# A nanobody meets an acetyltransferase

We start with a nanobody seated against a helix and the neighbouring surfaces of its target, ribosomal protein S18-alanine N-acetyltransferase from Oceanospirillaceae.

Here is the target: METSSSIKKRPIDCTVRFAQKSDLNDILRVEQTGYPFPWSQGVFQDCFKPNYYFLVLESSAIGLMGYSVVSNIVGEAHLLNICIDDKFREQGFGQYLLEQTIAHCISDACELMLLEVRVSNGSAIHLYQKLGFTELGIRKNYYPGEGGREDALVLQLPLIQTKIDERV

And here is the starting binder: QVQLAESGGGLVQPGGSLRLSCSASGGSSTVVIMGWYRQAPGKQRELVASILLDVLSKTNYADSVKGRFTISRDNVEKRVYLEMNNLKPEDTAVYYCNARTVLRSYWGQGTQVTVSS

Predicted complex (target, then binder):
Amino acid sequence: METSSSIKKRPIDCTVRFAQKSDLNDILRVEQTGYPFPWSQGVFQDCFKPNYYFLVLESSAIGLMGYSVVSNIVGEAHLLNICIDDKFREQGFGQYLLEQTIAHCISDACELMLLEVRVSNGSAIHLYQKLGFTELGIRKNYYPGEGGREDALVLQLPLIQTKIDERV
Amino acid sequence: QVQLAESGGGLVQPGGSLRLSCSASGGSSTVVIMGWYRQAPGKQRELVASILLDVLSKTNYADSVKGRFTISRDNVEKRVYLEMNNLKPEDTAVYYCNARTVLRSYWGQGTQVTVSS
């Protein structure tokens, strides 16, 4: 497993597309399995506005597997939510969805992506750092929790497109 | 370690057509955007067209080529095409394939397109 797991792969029929309102029931189901304080249907409905990138990950064999939401404010992309159905975690689907989400932001000439993540979420932090995110700061007591509030790590990723310059 | 292989350049008369091709290999599964840039003598390299490598295949074009050039992709391979129609002398340039991962960009060696009567 470890030798083959260094090349984590997704099913070939897995794709990312824009969310449609007909996806909402499936999105809410996945959200509720992943979070103690899930977003409401109304919050997700607001994400169909033009300044959002609301994407779903799906398979023809499985159906909807996850989603991401980005708010783009004048070239500043805020990754607000990214979730993979609990059944499919730890198989590279989160990385694939995140890469496609970033690619959409780059394609629309966004300059920067920002996100917050629980300081205890080591696996997510390692994924973000692997993709080039760096620490911007810490928001103390940002997240609710059972034993008290938890700090958020604030991460950033520059997205600026280089026209002709080659980096070594 | 993405490698890019370009083809399709050449000499063509004004009003003519050419088709450029570019394939990405060597880690190409992490490439998320491919496209074409061009550089004419004495000018900066500029975007010609780009395409997102997902199901939606969103495209972007420079204003100077809209309606004349079409970027497309092979659905199975990391390969893109640039169909160039109604070519003008102003399109004369070295055309570079570009492939981008989240972390970095990769560039082809370039192919010359010359539009001359």

Every structure and binding outcome here is a computed prediction, with nothing measured. Numbering runs sequentially along each chain, without an antibody scheme.

The binder's CDR1 lays V32 and I33 against target helix residues A103, I106 and S107. In CDR2, L52, D54 and L56 gather around target H104, V55 touches target T15, and K58 forms a salt bridge with target D108. From CDR3, R100 meets target I106, V102 meets target E99 and I102, and L103 meets target L131. The framework joins in too, with Y37, R45 and N60 reaching target Q161, I164 and S107, respectively.

Each mutant is built on the best design so far, the current lead, and compared with it.

## CDR2 and CDR3, flanking the helix

We begin with L56G, after which predicted affinity improves. The leucine rests on target F18 and H104, while glycine has no lasting contact. The binder shifts, and its D54 trades a hydrogen bond with target H104 for one with Y96, also settling against Q100. Shedding the side chain may let CDR2 find a better seat. This becomes the current lead.

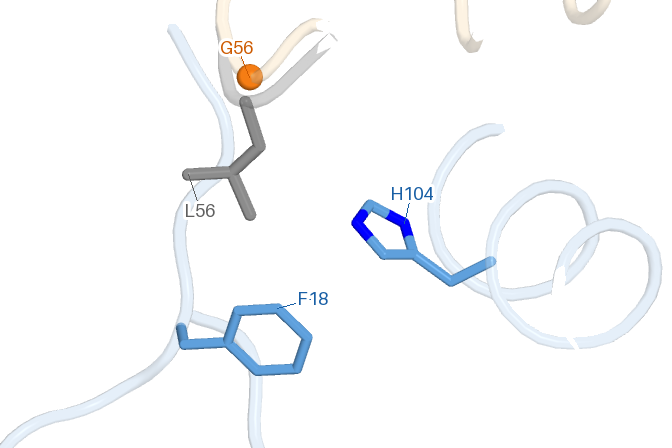
L56G beside target F18 and H104, with the old side chain gray, the new residue orange and the target's residues blue. The close-ups each come from a single predicted structure, whose polar contacts are dashed; the discussion ignores those that don't recur across predictions.

Should we make T101V+S105R, recognition is predicted to deteriorate sharply. In the lead, T101 has no stable contact, but S105 hydrogen-bonds to target Q161. The mutant cannot be placed reliably, so disruption of that bond is only a guess, and either swap could be responsible.

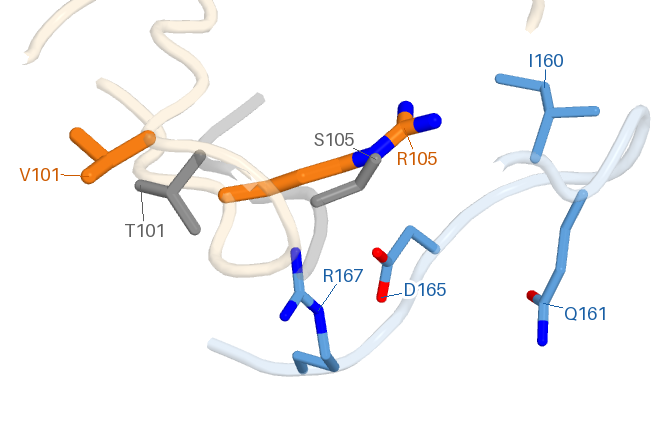
T101V+S105R with target I160, Q161, D165 and R167.

L103F seems to diminish predicted affinity. Leucine touches target L131, and phenylalanine spreads across K130, L131 and G132. Those contacts don't explain the loss, but notice that covering more surface need not mean fitting better. We keep leucine.

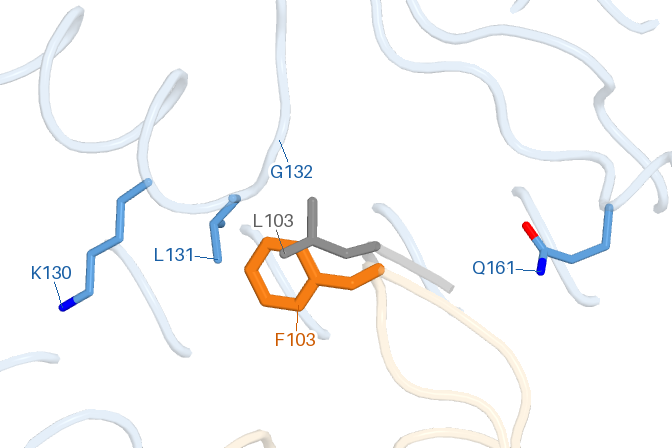
L103F with target K130, L131, G132 and Q161.

Now L52I+V55P versus the current lead: a large advantage to the mutant in modelled binding. Both positions keep their partners, target A103, H104 and S107 for I52, and T15 for P55. The binder shifts and its D54 gains a hydrogen bond to the target's V16 backbone, although N60 loses a bond to target S107 and L103 leaves target L131. Proline and branched isoleucine both restrict the backbone and may favor a useful loop shape. We carry both forward.

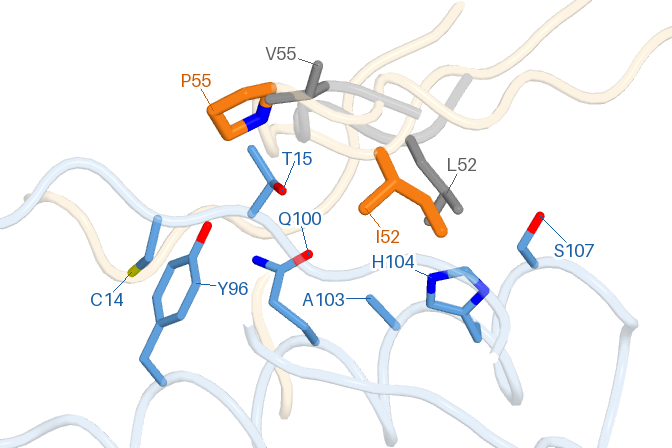
L52I+V55P with target T15, A103, H104, S107 and their neighbours.

G56E+R100K+V102E may render the binder far less potent than the current lead, by prediction. In the lead, G56 skims target T15 and V16, R100 hydrogen-bonds to the target's L159 backbone, and V102 rests on target I102. No dependable arrangement emerges for the mutant. A glutamate beside the target's nonpolar I102 and acidic E99 is a plausible problem, though we can't separate the swaps.

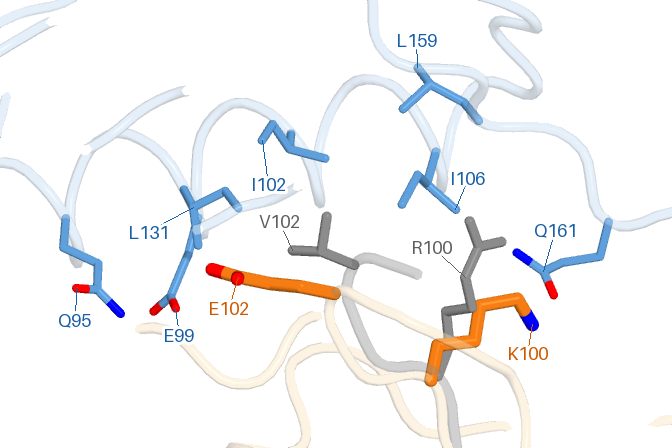
R100K and V102E laid onto the earlier pose, near target E99, I102, I106 and L159.

After L53T+D54V+R100W, computed affinity is greatly reduced, and the binder sits differently. Valine cannot reproduce D54's hydrogen bonds to target Y96 and the V16 backbone, and lies against target A103 and H104 instead. W100 meets target I160 in place of I106, L159 and Q161, while T53 only grazes target Q100. Losing the aspartate's polar anchor may contribute. The lead stands.

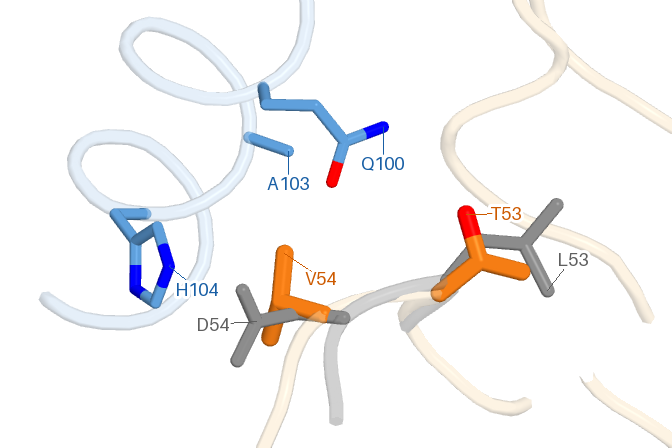
L53T and D54V near target Q100, A103 and H104, with the old binder laid onto the new pose.

## The helix face and the C-terminal loop

If we make I33M+S50Q, recognition is expected to deteriorate severely. The binder's I33 nestles against target A103, I106 and S107, with S50 just brushing that same serine. Both replacements are longer and might crowd the helix, but there is no trustworthy model of the mutant complex to check.

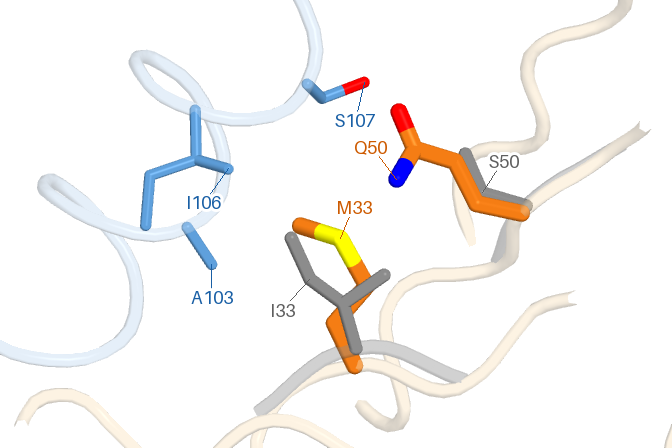
I33M+S50Q facing target A103, I106 and S107.

S50W+L53V+R100E+L103F seems to diminish predicted affinity greatly, leaving the binder's placement uncertain. Tryptophan adds bulk near target S107, and glutamate cannot donate arginine's hydrogen bond to the target's L159 backbone. L103F has also fared poorly alone. With several suspects, we convict none and keep the lead.

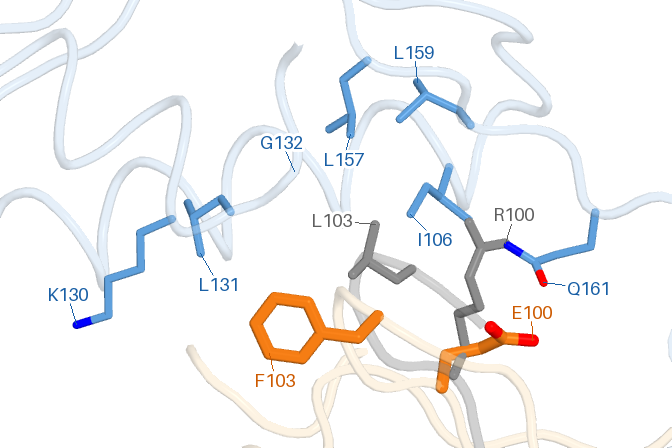
R100E and L103F laid onto the earlier pose, near target I106, L131, L159 and Q161.

Set S57G+R100M+R104S against the current lead, and predicted binding favors the mutant. M100 gives up arginine's contacts with target I106, L159 and Q161 to lie along I160 and T162. As the binder shifts, its Y37 hydrogen-bonds to the target's T162 backbone and leans on T162 and I164. G57 and S104 contribute little direct contact. Flexible, nonpolar methionine may suit this loop, though its effect isn't isolated. All three swaps stay.

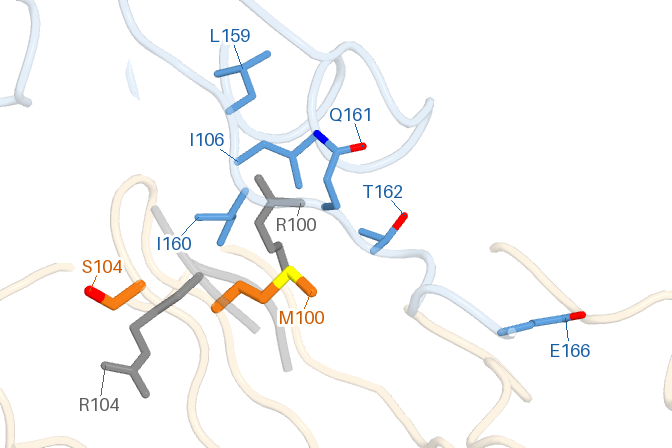
R100M and R104S with target I106, L159, I160, Q161 and T162.

T30G+D54E+G56D+V102I may leave the binder less potent in modelled binding. E54 keeps the hydrogen bonds to target V16 and Y96 but no longer rests on T15. I102 adds target L131, while G30 and D56 hold on to nothing. Perhaps the longer acid fits less neatly, but the contacts give no clear answer. We keep the lead.

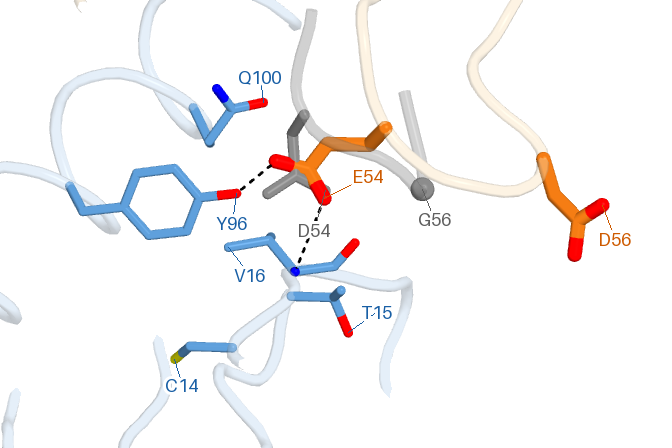
D54E and G56D with target T15, V16, Y96 and Q100.

Predicted affinity after I52T+M100R is much reduced. Arginine recovers its earlier contacts, but the binder shifts and its Y37 lets go of target T162. The smaller, more polar T52 keeps target A103 while losing H104 and S107, and D54 stops resting on target T15. The damage may come from both regions, and neither swap stays.

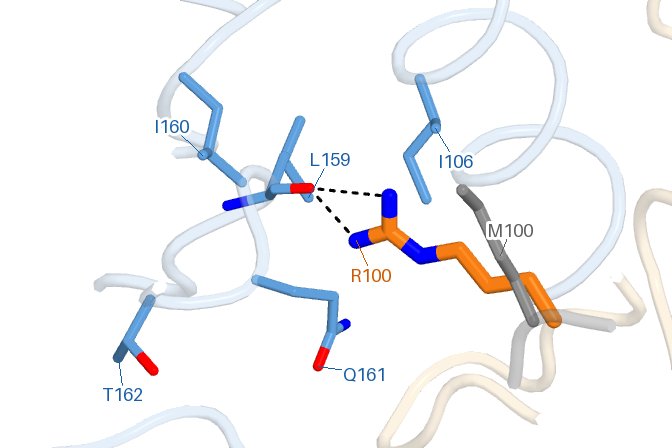
M100R with target I106, L159, I160, Q161 and T162.

## Along the helix, from target D108 to E99

Should we make S29G+L53V+K58R+S105Q, recognition is predicted to improve. R58 keeps lysine's salt bridge to target D108, lies against H104, and adds hydrogen bonds to S107 and the H104 backbone. Arginine's broad head is well suited to engaging several partners. Meanwhile the binder's V53 and G56 backbones bond to target Q100 and T15, respectively, Q105 settles on target I160, and G29 stays out of contact. We can't divide the credit, and the whole set enters the current lead.

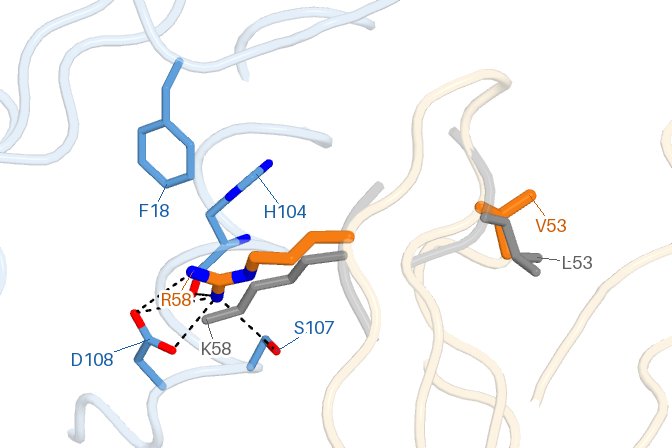
L53V and K58R with target F18, H104, S107 and D108.

V102R seems to cut computed affinity drastically. Valine sits among target E99, I102 and L131, whereas the arginine mutant finds no convincing placement. You might expect a salt bridge to that glutamate, but this largely nonpolar patch apparently prefers a compact, uncharged side chain. Valine stays.

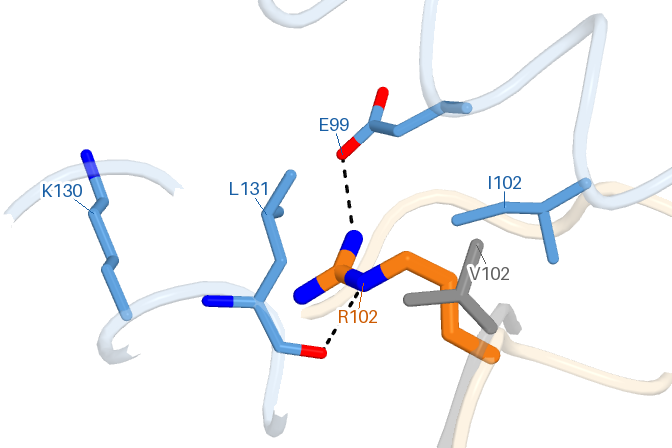
V102R with target E99, I102, K130 and L131.

T30N versus the current lead is roughly a tie in predicted binding. Threonine hardly reaches target E99; asparagine hydrogen-bonds to it, and the binder's V32 now touches it too. A bond at the rim may only repay the cost of displacing water. We retain threonine.

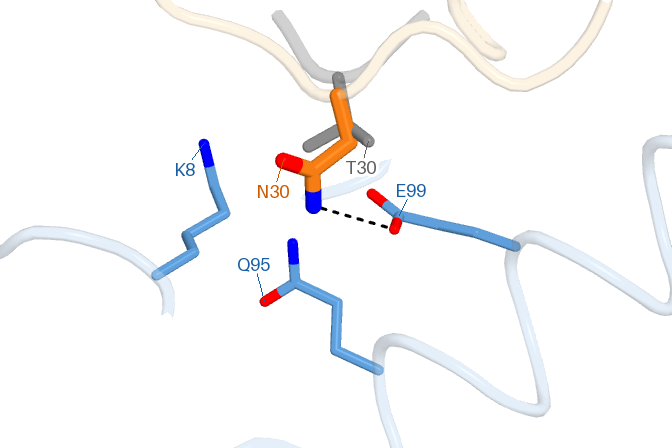
T30N with target K8, Q95 and E99.

R58E+L103R may render the binder less potent than the current lead, the prediction says. E58 loses arginine's network with target H104, S107 and D108 and touches F18 instead, plausibly repelled by the target's aspartate. R103 keeps leucine's contact with target L131 and adds G132. The charge reversal is the likelier cause, though it isn't tested alone. We take neither.

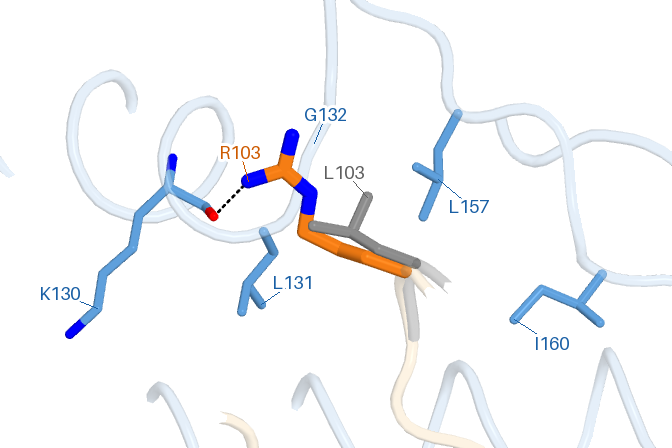
L103R with target K130, L131, G132, L157 and I160.

## CDR1 and its neighbours

After T30V+S50T+D54W+S104Y, expected affinity falls steeply, and the complex has no reliable arrangement. In the lead, T30, S50 and S104 make only glancing contacts, but D54 hydrogen-bonds to target T15, Y96 and the V16 backbone. A bulky tryptophan probably cannot fill that polar role, although the other swaps may contribute. The lead is unchanged.

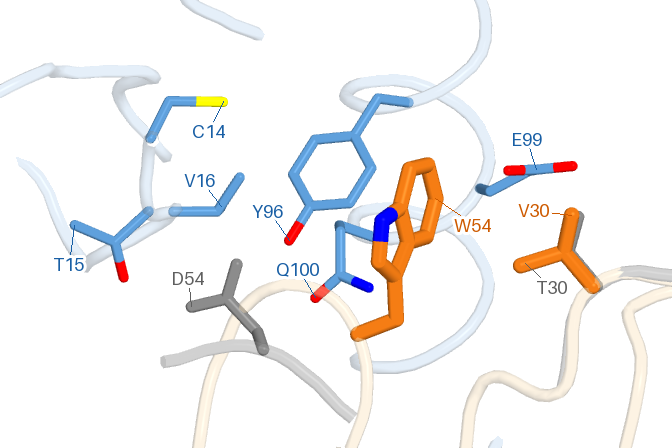
T30V and D54W laid onto the earlier pose, near target T15, V16, Y96, E99 and Q100.

Make G26K+V32I+I33V+S104G, and recognition is predicted to deteriorate badly. The lead's G26 and S104 have little or no contact, while V32 and I33 share target A103, with I33 extending to target I106 and S107. Enlarging one and trimming the other might spoil that fit, but without a credible placement the cause remains open. We leave these swaps behind.

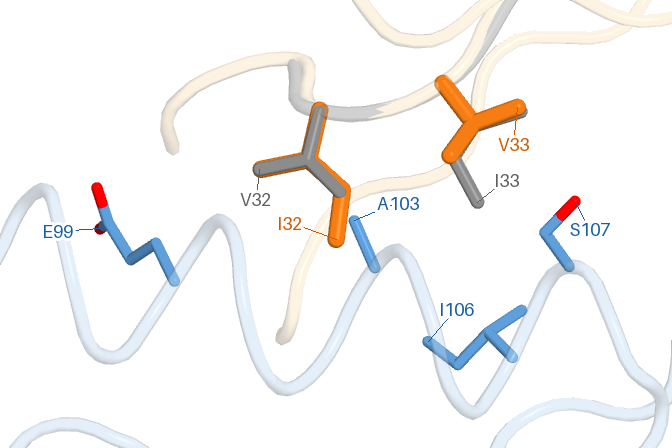
V32I and I33V laid onto the earlier pose, near target E99, A103, I106 and S107.

## The interface as a whole

The best design overall carries S29G+L52I+L53V+V55P+L56G+S57G+K58R+R100M+R104S+S105Q. It is predicted to bind far better than the start, with a confidently modelled interface.

Here is its sequence: QVQLAESGGGLVQPGGSLRLSCSASGGSGTVVIMGWYRQAPGKQRELVASIIVDPGGRTNYADSVKGRFTISRDNVEKRVYLEMNNLKPEDTAVYYCNAMTVLSQYWGQGTQVTVSS

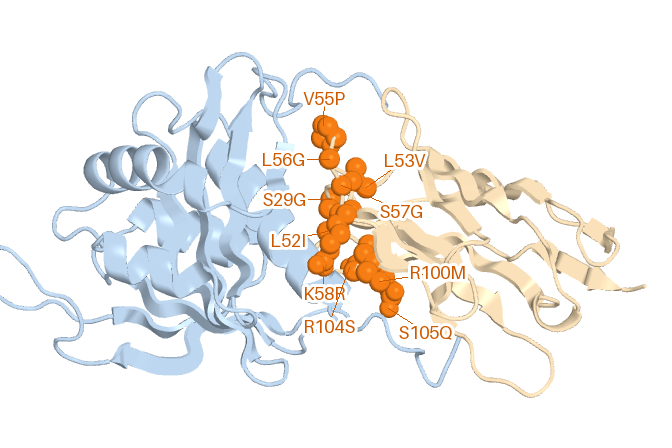
The final complex, with the target pale blue, the binder pale orange and side chains that differ from the start as orange spheres.

So what does this target want? The predictions favor branched, nonpolar side chains along its helix: binder V32, I33 and I52 around target A103, and binder V102 and L103 toward target L131. In CDR2 they favor aspartate at 54, bonding to target T15, V16 and Y96, followed by proline and glycine, and arginine at 58 facing target H104, S107 and D108. At the target's I160 and T162, they favor uncharged partners in binder M100, Q105 and Y37.

They argue against charge at binder position 102 and phenylalanine at 103. More tentatively, since these swaps come in groups, they argue against replacing D54, putting an acid at 58 or a small polar residue at 52, and resizing the side chains at 32, 33 and 50.